The binder covered a surface of exposed beta strands, neighboring helices and loops on its target, a dimethylamine monooxygenase subunit DmmA-like C-terminal domain-containing protein from Bacillaceae.

Target sequence: MNDIKNGPIFQPGKKHYVLCGDEEGLNTLNPIKQILTNEQMSFEEIHLILECSSEVDRKLEMQKIGTFLYVAAERKKLRKVLSMATKLGYSPEEAQYIIVGKEEKRIFCCRCHVISSVCGESIKRGILNCPACSLKLELSDHYSSIKDAYLGYVAEVK

The binder was a nanobody of 125 residues, with this starting sequence: QVQLVESGGGSVQAGGSLRLSCAASGYTLSFYNIGWFRQAPGKEREGVAALFTGLDTIYYADSVKGRFTVSLDNAKNTVYLQMNSLKPEDTALYYCAANNNNVIGAFFEDVYDYWGQGTQVTVSA

In silico complex, binder last:
Amino acid sequence: MNDIKNGPIFQPGKKHYVLCGDEEGLNTLNPIKQILTNEQMSFEEIHLILECSSEVDRKLEMQKIGTFLYVAAERKKLRKVLSMATKLGYSPEEAQYIIVGKEEKRIFCCRCHVISSVCGESIKRGILNCPACSLKLELSDHYSSIKDAYLGYVAEVK
Amino acid sequence: QVQLVESGGGSVQAGGSLRLSCAASGYTLSFYNIGWFRQAPGKEREGVAALFTGLDTIYYADSVKGRFTVSLDNAKNTVYLQMNSLKPEDTALYYCAANNNNVIGAFFEDVYDYWGQGTQVTVSA
Repeated sequence: MNDIKNGPIFQPGKKHYVLCGDEEGLNTLNPIKQILTNEQMSFEEIHLILECSSEVDRKLEMQKIGTFLYVAAERKKLRKVLSMATKLGYSPEEAQYIIVGKEEKRIFCCRCHVISSVCGESIKRGILNCPACSLKLELSDHYSSIKDAYLGYVAEVK
Repeated sequence: QVQLVESGGGSVQAGGSLRLSCAASGYTLSFYNIGWFRQAPGKEREGVAALFTGLDTIYYADSVKGRFTVSLDNAKNTVYLQMNSLKPEDTALYYCAANNNNVIGAFFEDVYDYWGQGTQVTVSA
């Protein structure tokens, strides 16, 4: 069963499309770009690395009614553009946002009390070895706001 | 397998308040984007509010802004929809929905992989 959606979902029936992203983000939007090109639909790209924040803001503000916005970027840049678009009046129905790049999670080890940043992909079914002391940890689904980290407990041996 | 169970629906007079709960199992809500949707009789299902945990962002439909609030309790794997100043037009079956990938489209149903069965909210004049 393929019950996981991978990458952006094409939203048909719009008059114009804006594809906005950093380098990896624009690569992630290539399937959308291919559809738009093949169907000869109107679109433009905004390169977050090549354009300053004020130019991005201006380009988003100048869009006409019937525009759909795709933004794909690493978390920090994506949050910034999402904030811009929201302030400019883009509704939740006028935009799709895609987080790209490796997700890092902060993990508190119950034994050594070290907080480590780990790649989310290296956590398998909630299990990882503590990078500092090598203890096999099972992550709690509890996020600690005090530690700004997920809590790691001793994993059961199986 | 993520399971979502809504609760907290009921009947209330206009101007009243209700708090809906969406309890999740099988995965933590801190890893999902969570949306609230509603469907009134004879109408299409529409988005109400969405929480994007990866971006620390909450969207609200214009019709509910200022009246509804979303919150998350990570310890209980539960998301809440606090509904204040309820109006008869808020009468609907309310659904909780979530996804477990990197795509965020607040009110696009196709983004959400998991759905609850719904809880009824009825607001009388």

All structures and changes in binding described here were computed, and none was checked by experiment. Residues are numbered sequentially along each chain, without an antibody numbering scheme.

In the starting model, the binder's CDR1 loop lay near target D141 and Y150, CDR2 met the helix bearing target L78 and L82, and CDR3 ran along the strand bearing target Y97 and I99. Each mutant was made from the current lead, initially the starting design, and its mutations were carried forward only if predicted binding improved.

## Mutant 1: F107L

Binder F107, in CDR3, rested against target P92 and E93. Following F107L, predicted binding was essentially unaltered. The leucine only grazed those residues, and the binder shifted, gaining some contacts and losing others. The aromatic ring seemed dispensable, perhaps because the rearrangement compensated for it.

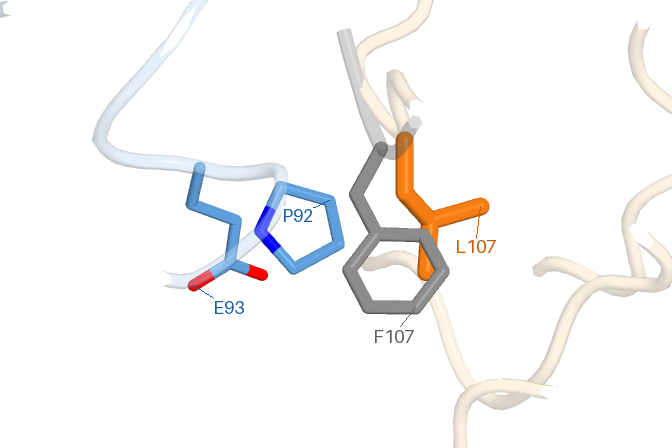
F107L beside target P92 and E93, with the old side chain gray, the new one orange and target residues blue. In every panel, a dashed line is a polar contact in that particular model; the text counts only contacts that most of the models share.

## Mutant 2: T28A

In CDR1, binder T28 touched target D141. What T28A did to predicted binding, relative to the current lead, was essentially nothing. Alanine scarcely reached D141, while binder D113 picked up target K5. The threonine contact probably contributed little.

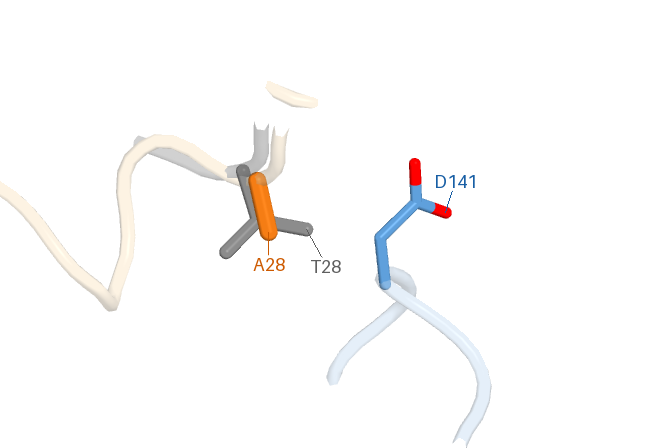
T28A next to target D141.

## Mutant 3: F31N and T57S

Binder F31 in CDR1 lay against target K105 and Y150, and binder T57 in CDR2 against target L82. Versus the current lead, the double mutant was predicted to bind worse. It could not be placed reliably on the target. Both mutations removed nonpolar surface from existing contacts, so either could have been responsible.

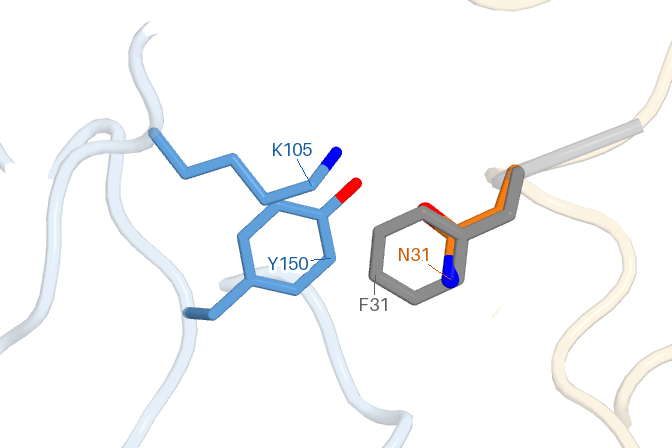
F31N with target K105 and Y150.

## Mutant 4: L55A and N102S

Binder L55 in CDR2 touched target L78 and I99, and its backbone hydrogen-bonded to target R79. Binder N102 in CDR3 also met I99. The computed outcome for L55A with N102S, against the current lead, was a loss of binding. The resulting geometry was uncertain, but shortening both side chains plausibly uncovered the hydrophobic patch around target I99.

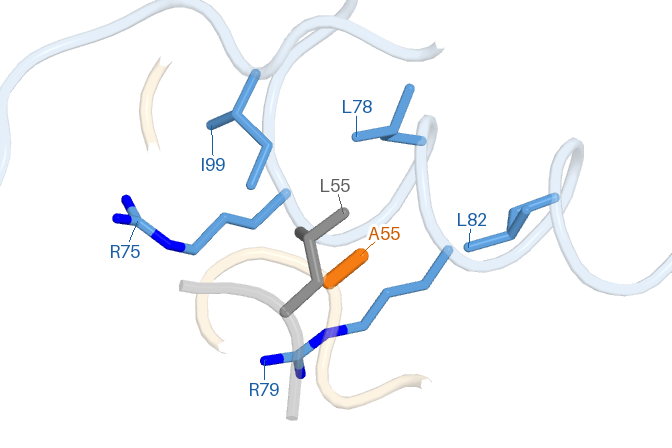
L55A among target R75, L78, R79, L82 and I99.

## Mutant 5: A106F and F107M

Binder A106 and F107 in CDR3 both contacted target P92, and F107 also reached target E93. With A106F and F107M, the binder was predicted to hold the target less firmly. No dependable model of the complex emerged. Since position 107 had tolerated leucine, crowding by the new ring at 106 was a reasonable suspect, though it was not tested alone.

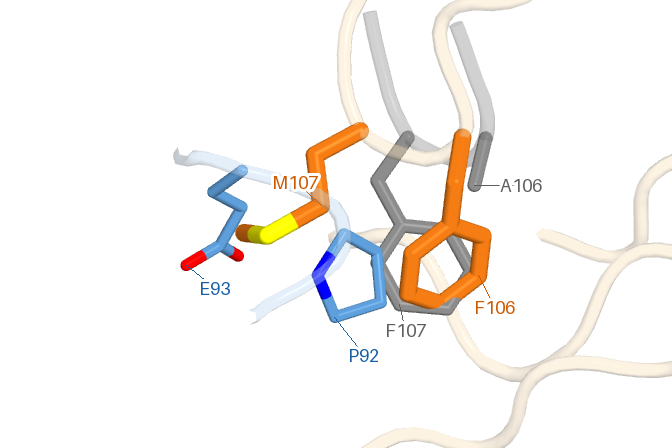
A106F and F107M near target P92 and E93.

## Mutant 6: V103A and Y112F

In CDR3, binder V103 sat against target G7 and Q96, whereas binder Y112 had no consistent partner on the target. Taken as a pair, V103A and Y112F appeared to disfavor binding in the prediction. Their contacts could not be established. Trimming the valine may have left a gap, or losing the tyrosine hydroxyl may have unsettled the loop.

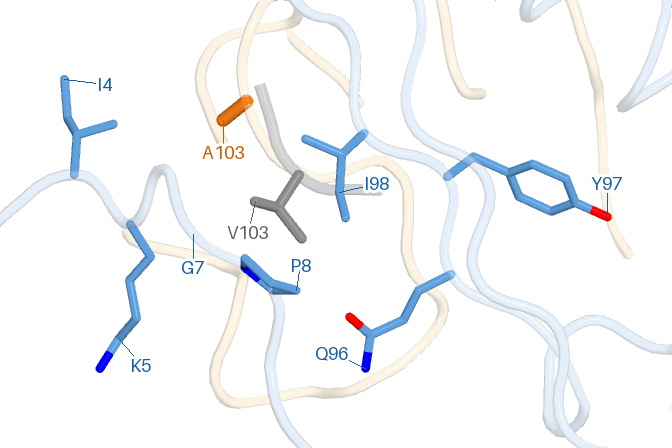
V103A with nearby target residues, including G7, Q96 and I98.

## Mutant 7: G105Y

Binder G105 in CDR3 only brushed target A95. Following G105Y, predicted binding was greatly enhanced, and this mutant became the current lead.

The tyrosine hydrogen-bonded to target Q11 and laid its ring against target F68 and Q96. The binder shifted, and its F108 left Q11 and F68 for target I9. Tyrosine probably suited this mixed surface by supplying both a broad ring for packing and a polar tip, where glycine had offered no side chain.

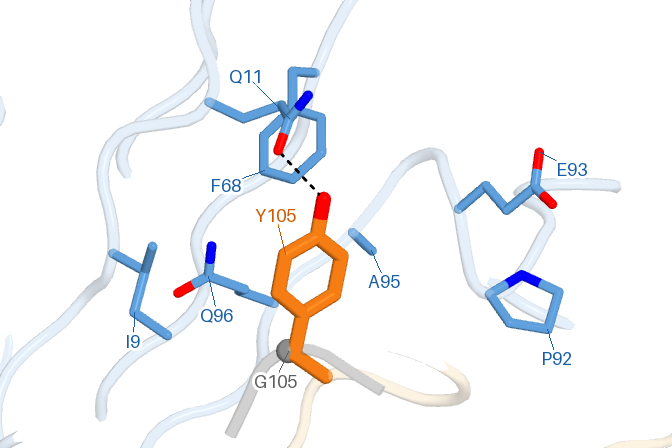
G105Y with target I9, Q11, F68, A95 and Q96.

## Mutant 8: L55S

In the new lead, binder L55 still covered target L78 and I99. What L55S did to predicted binding was reduce it sharply. No trustworthy placement was found. In this version of CDR2, the leucine was probably the main hydrophobic anchor, a job that a small, polar serine could not do.

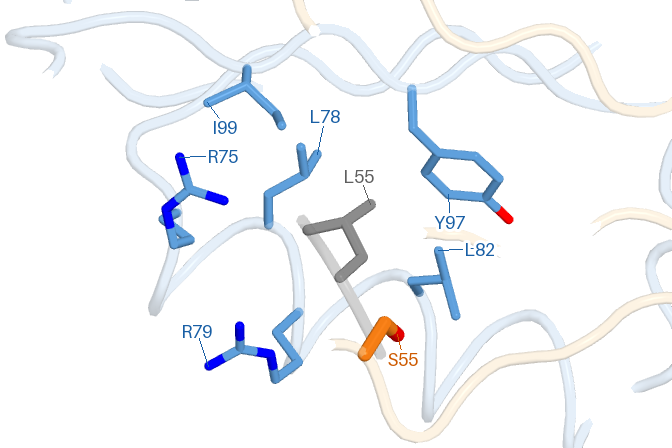
L55S near target L78, R79, L82 and I99.

## Mutant 9: I104V and Y105T

Binder I104 formed a backbone-to-backbone hydrogen bond with target Y97 and nestled against Y97 and I99. Binder Y105 engaged target Q11, F68 and Q96. Versus the current lead, I104V with Y105T was expected to bind far worse. The new contacts remained unresolved, but shrinking adjacent CDR3 side chains likely stripped packing from the center of the interface.

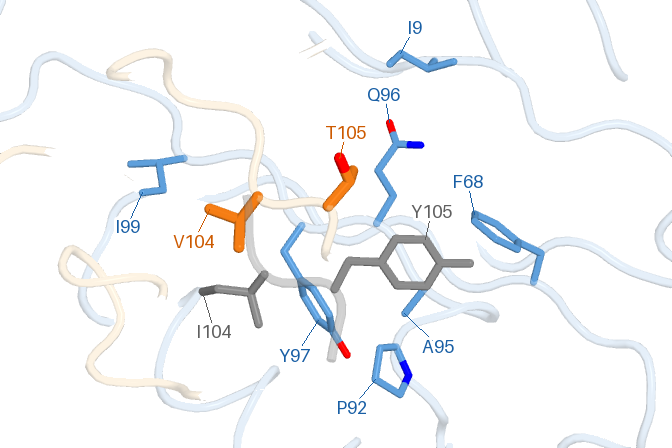
I104V and Y105T with target F68, Q96, Y97 and I99.

## Mutant 10: Y27N and L55Y

Binder Y27 in CDR1 had no stable target contact, while binder L55 met target L78 and I99. The predicted outcome for Y27N with L55Y, compared with the current lead, was a loss of binding.

Binder N27 made no lasting contact either. Binder Y55 kept the leucine's partners, touched target R79 and hydrogen-bonded to target R75, but binder I104 lost its contact with target I99. The larger ring may have disturbed CDR3 packing, or Y27 may have mattered indirectly. An added hydrogen bond was no guarantee of improvement.

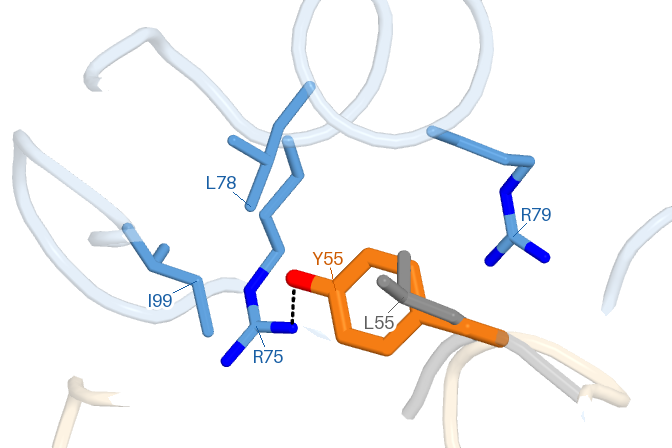
L55Y among target R75, L78, R79 and I99.

## Mutant 11: Y32I and N101S

Binder Y32 in CDR1 lacked a regular target partner, and binder N101 in CDR3 only skimmed target I4, K5 and N6. With Y32I and N101S, the binder was predicted to hold the target more firmly, and both mutations entered the lead.

The binder settled differently, with its I32 just reaching target I99 and its S101 making no persistent contact. These sparse contacts did not explain the gain; a change in how the loops sat was one possibility.

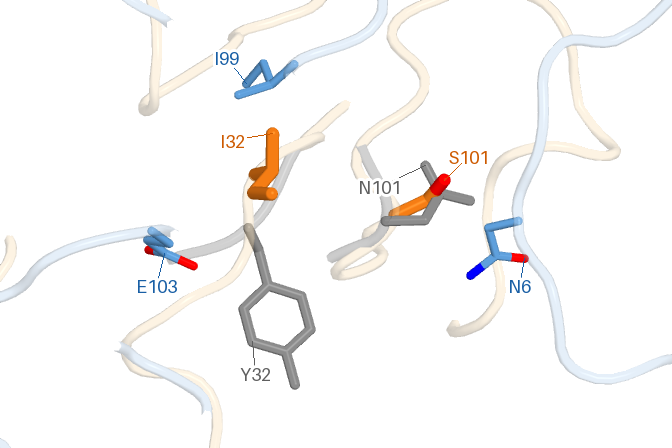
Y32I and N101S with target N6, I99 and E103.

## Mutant 12: F52V and G54L

In CDR2, binder F52 made no consistent target contact, while the backbone of binder G54 hydrogen-bonded to target R75 and R79. Taken together, F52V and G54L appeared to favor binding in the model, and both were kept.

Binder L54 retained the bond to R79, lost the one to R75 and reached target I99 with its side chain. Binder V52 remained uninvolved at the interface. Extra hydrophobic coverage was a plausible cause, although neither mutation was tested separately.

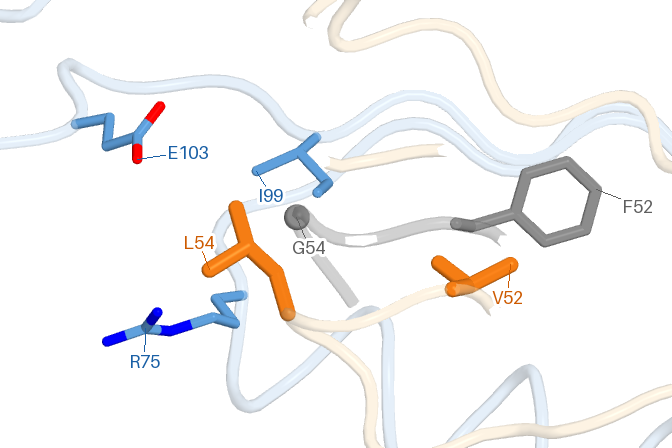
F52V and G54L with target R75, I99 and E103.

## Mutant 13: Y105T

Binder Y105 now lay against target F68, E93 and Q96 and still hydrogen-bonded to target Q11. Following Y105T, predicted binding was greatly reduced. Threonine kept only the contact with Q96. It had a hydroxyl too, but apparently lacked the reach and flat surface that the ring supplied.

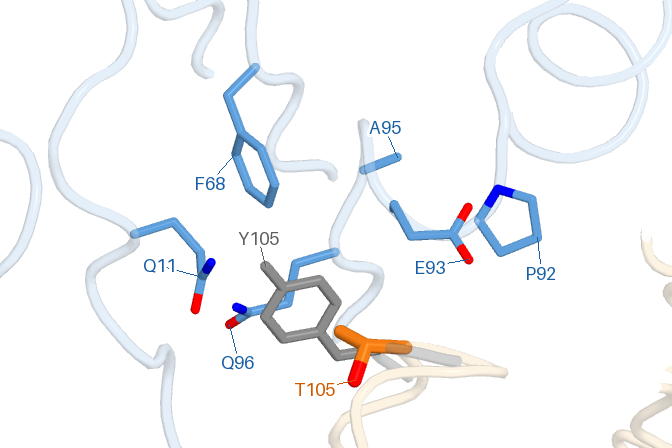
Y105T with target Q11, F68, E93 and Q96.

## Mutant 14: N102D and V111D

In CDR3, binder N102 leaned on target I99 and hydrogen-bonded to its backbone through both main chain and side chain. Binder V111 lightly touched target I9. What N102D with V111D did to computed binding, relative to the current lead, was weaken it severely.

The complex could not be modelled with confidence. Aspartate lacks asparagine's side-chain hydrogen-bond donor, and both mutations put negative charge beside hydrophobic residues, where shedding water would be costly. Either effect could have contributed.

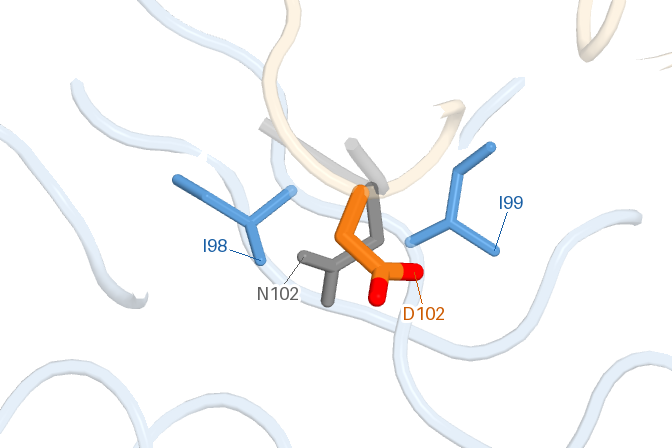
N102D beside target I98 and I99.

## Mutant 15: L55S and D113A

Binder L55 now contacted target L78 and R79, while binder D113 in CDR3 had no steady partner. Versus the current lead, L55S with D113A was predicted to bind better, and the pair was carried forward.

Binder S55 only grazed the target helix, but binder L54 moved from target I99 onto R75 and L78, and binder I32 closed in on I99. Binder A113 met target I4. L55S alone had been very damaging in an earlier lead, so L54 and I32 had probably taken over the old leucine's job. The gain itself could have come from either mutation.

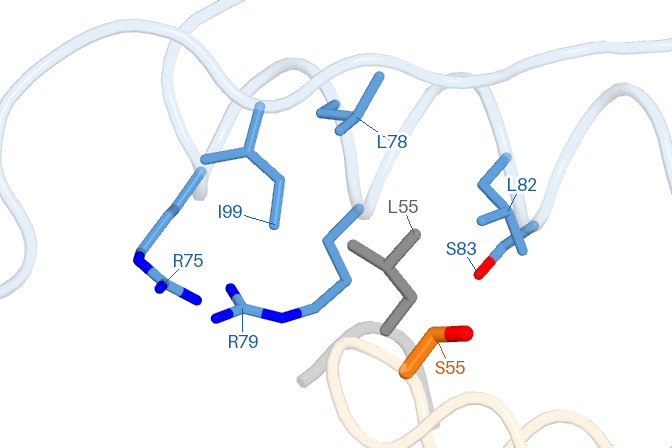
L55S with target R75, L78, R79, L82, S83 and I99.

## Mutant 16: L54A and I104V

Binder L54 lay along target R75, L78 and R79. Binder I104 touched target L82, Y97 and I99 and paired with the backbone of Y97. The predicted outcome for L54A with I104V, set against the current lead, was a large loss of binding. No reliable structure was obtained, but both mutations removed carbon from the same hydrophobic patch and probably left it underfilled.

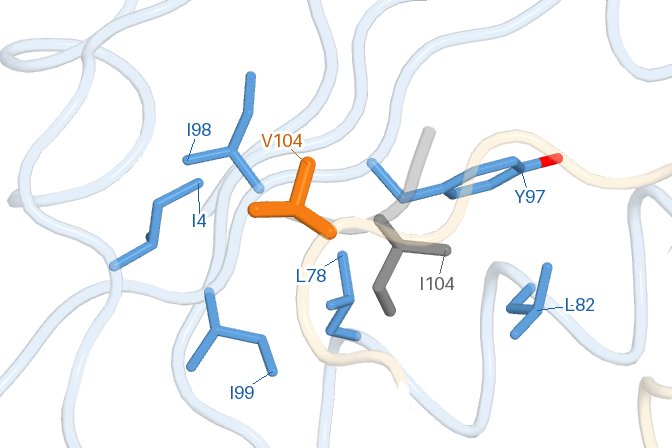
I104V with target L78, L82, Y97 and I99.

## Mutant 17: L29E and F108R

Binder L29 in CDR1 touched target Y150, and binder F108 in CDR3 touched target I9. With L29E and F108R, the binder was predicted to hold the target about as firmly, so the lead stayed unchanged.

The glutamate lost the Y150 contact, whereas the arginine still lay against I9, perhaps through its nonpolar stem. Binder V103 gained target I98, and binder I104 lost target I99. Both mutated sites may have been exposed enough to accommodate a charge.

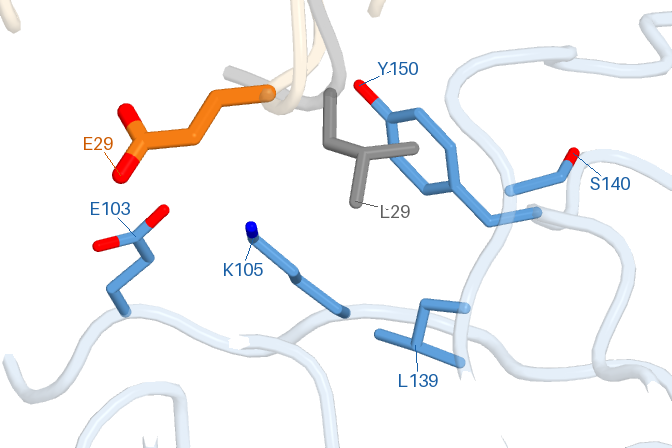
L29E near target E103, K105, L139, S140 and Y150.

## Mutant 18: I104P and Y112F

Binder I104 sat among target L82, Y97 and I99, with its backbone bonded to Y97, while binder Y112 just brushed target I4. Taken together, I104P and Y112F appeared to disfavor binding strongly in the prediction. The binder's position was left uncertain. Proline has no backbone amide hydrogen and fits strands poorly, so it plausibly disrupted the pairing with Y97, though Y112F could have contributed.

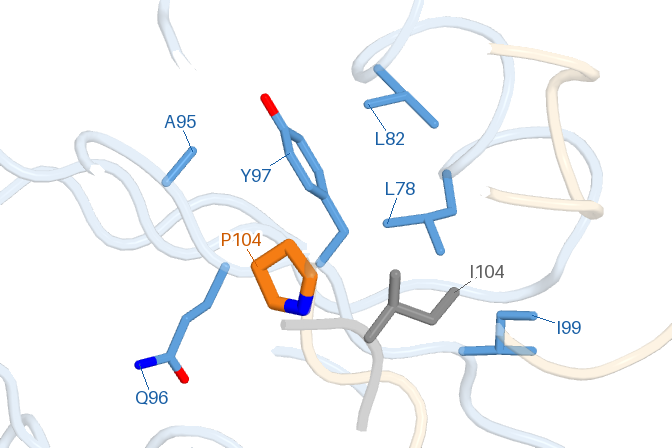
I104P with target L82, Q96, Y97 and I99.

## The final design and what the predictions favored

The best design was mutant 15, which carried Y32I, F52V, G54L, L55S, N101S, G105Y and D113A. It was predicted to bind far better than the starting nanobody, and its interface was modelled with confidence.

Final sequence: QVQLVESGGGSVQAGGSLRLSCAASGYTLSFINIGWFRQAPGKEREGVAALVTLSDTIYYADSVKGRFTVSLDNAKNTVYLQMNSLKPEDTALYYCAANNSNVIYAFFEDVYAYWGQGTQVTVSA

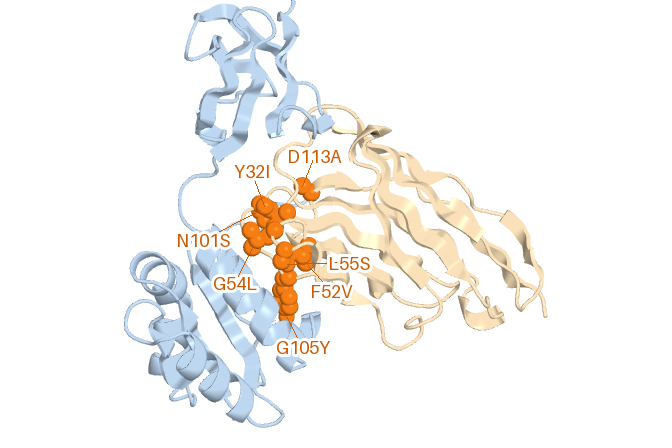
The whole final complex, with the target pale blue, the binder pale orange and side chains that differ from the start as orange spheres.

Above all, the predictions favored tyrosine at binder position 105, reaching target Q11, F68 and Q96, a preference supported by single mutations both to and from it. Nearby, they favored keeping binder I104 and N102, which paired with the target strand at Y97 and I99, although those positions were changed only alongside others.

They also favored aliphatic cover for target L78, L82 and I99. A CDR2 leucine could serve from position 55 or, in the final design, from 54, supported by binder I32, T57 and I104. Binder positions 28, 29, 107 and 108 tolerated the substitutions tried in mutants 1, 2 and 17.

The changes to avoid, by these predictions, were shrinking binder Y105 and removing the CDR2 leucine without a neighbor to replace it. Paired mutations also argued against valine or proline at binder position 104, aspartates at 102 and 111, and a bulky ring at 106.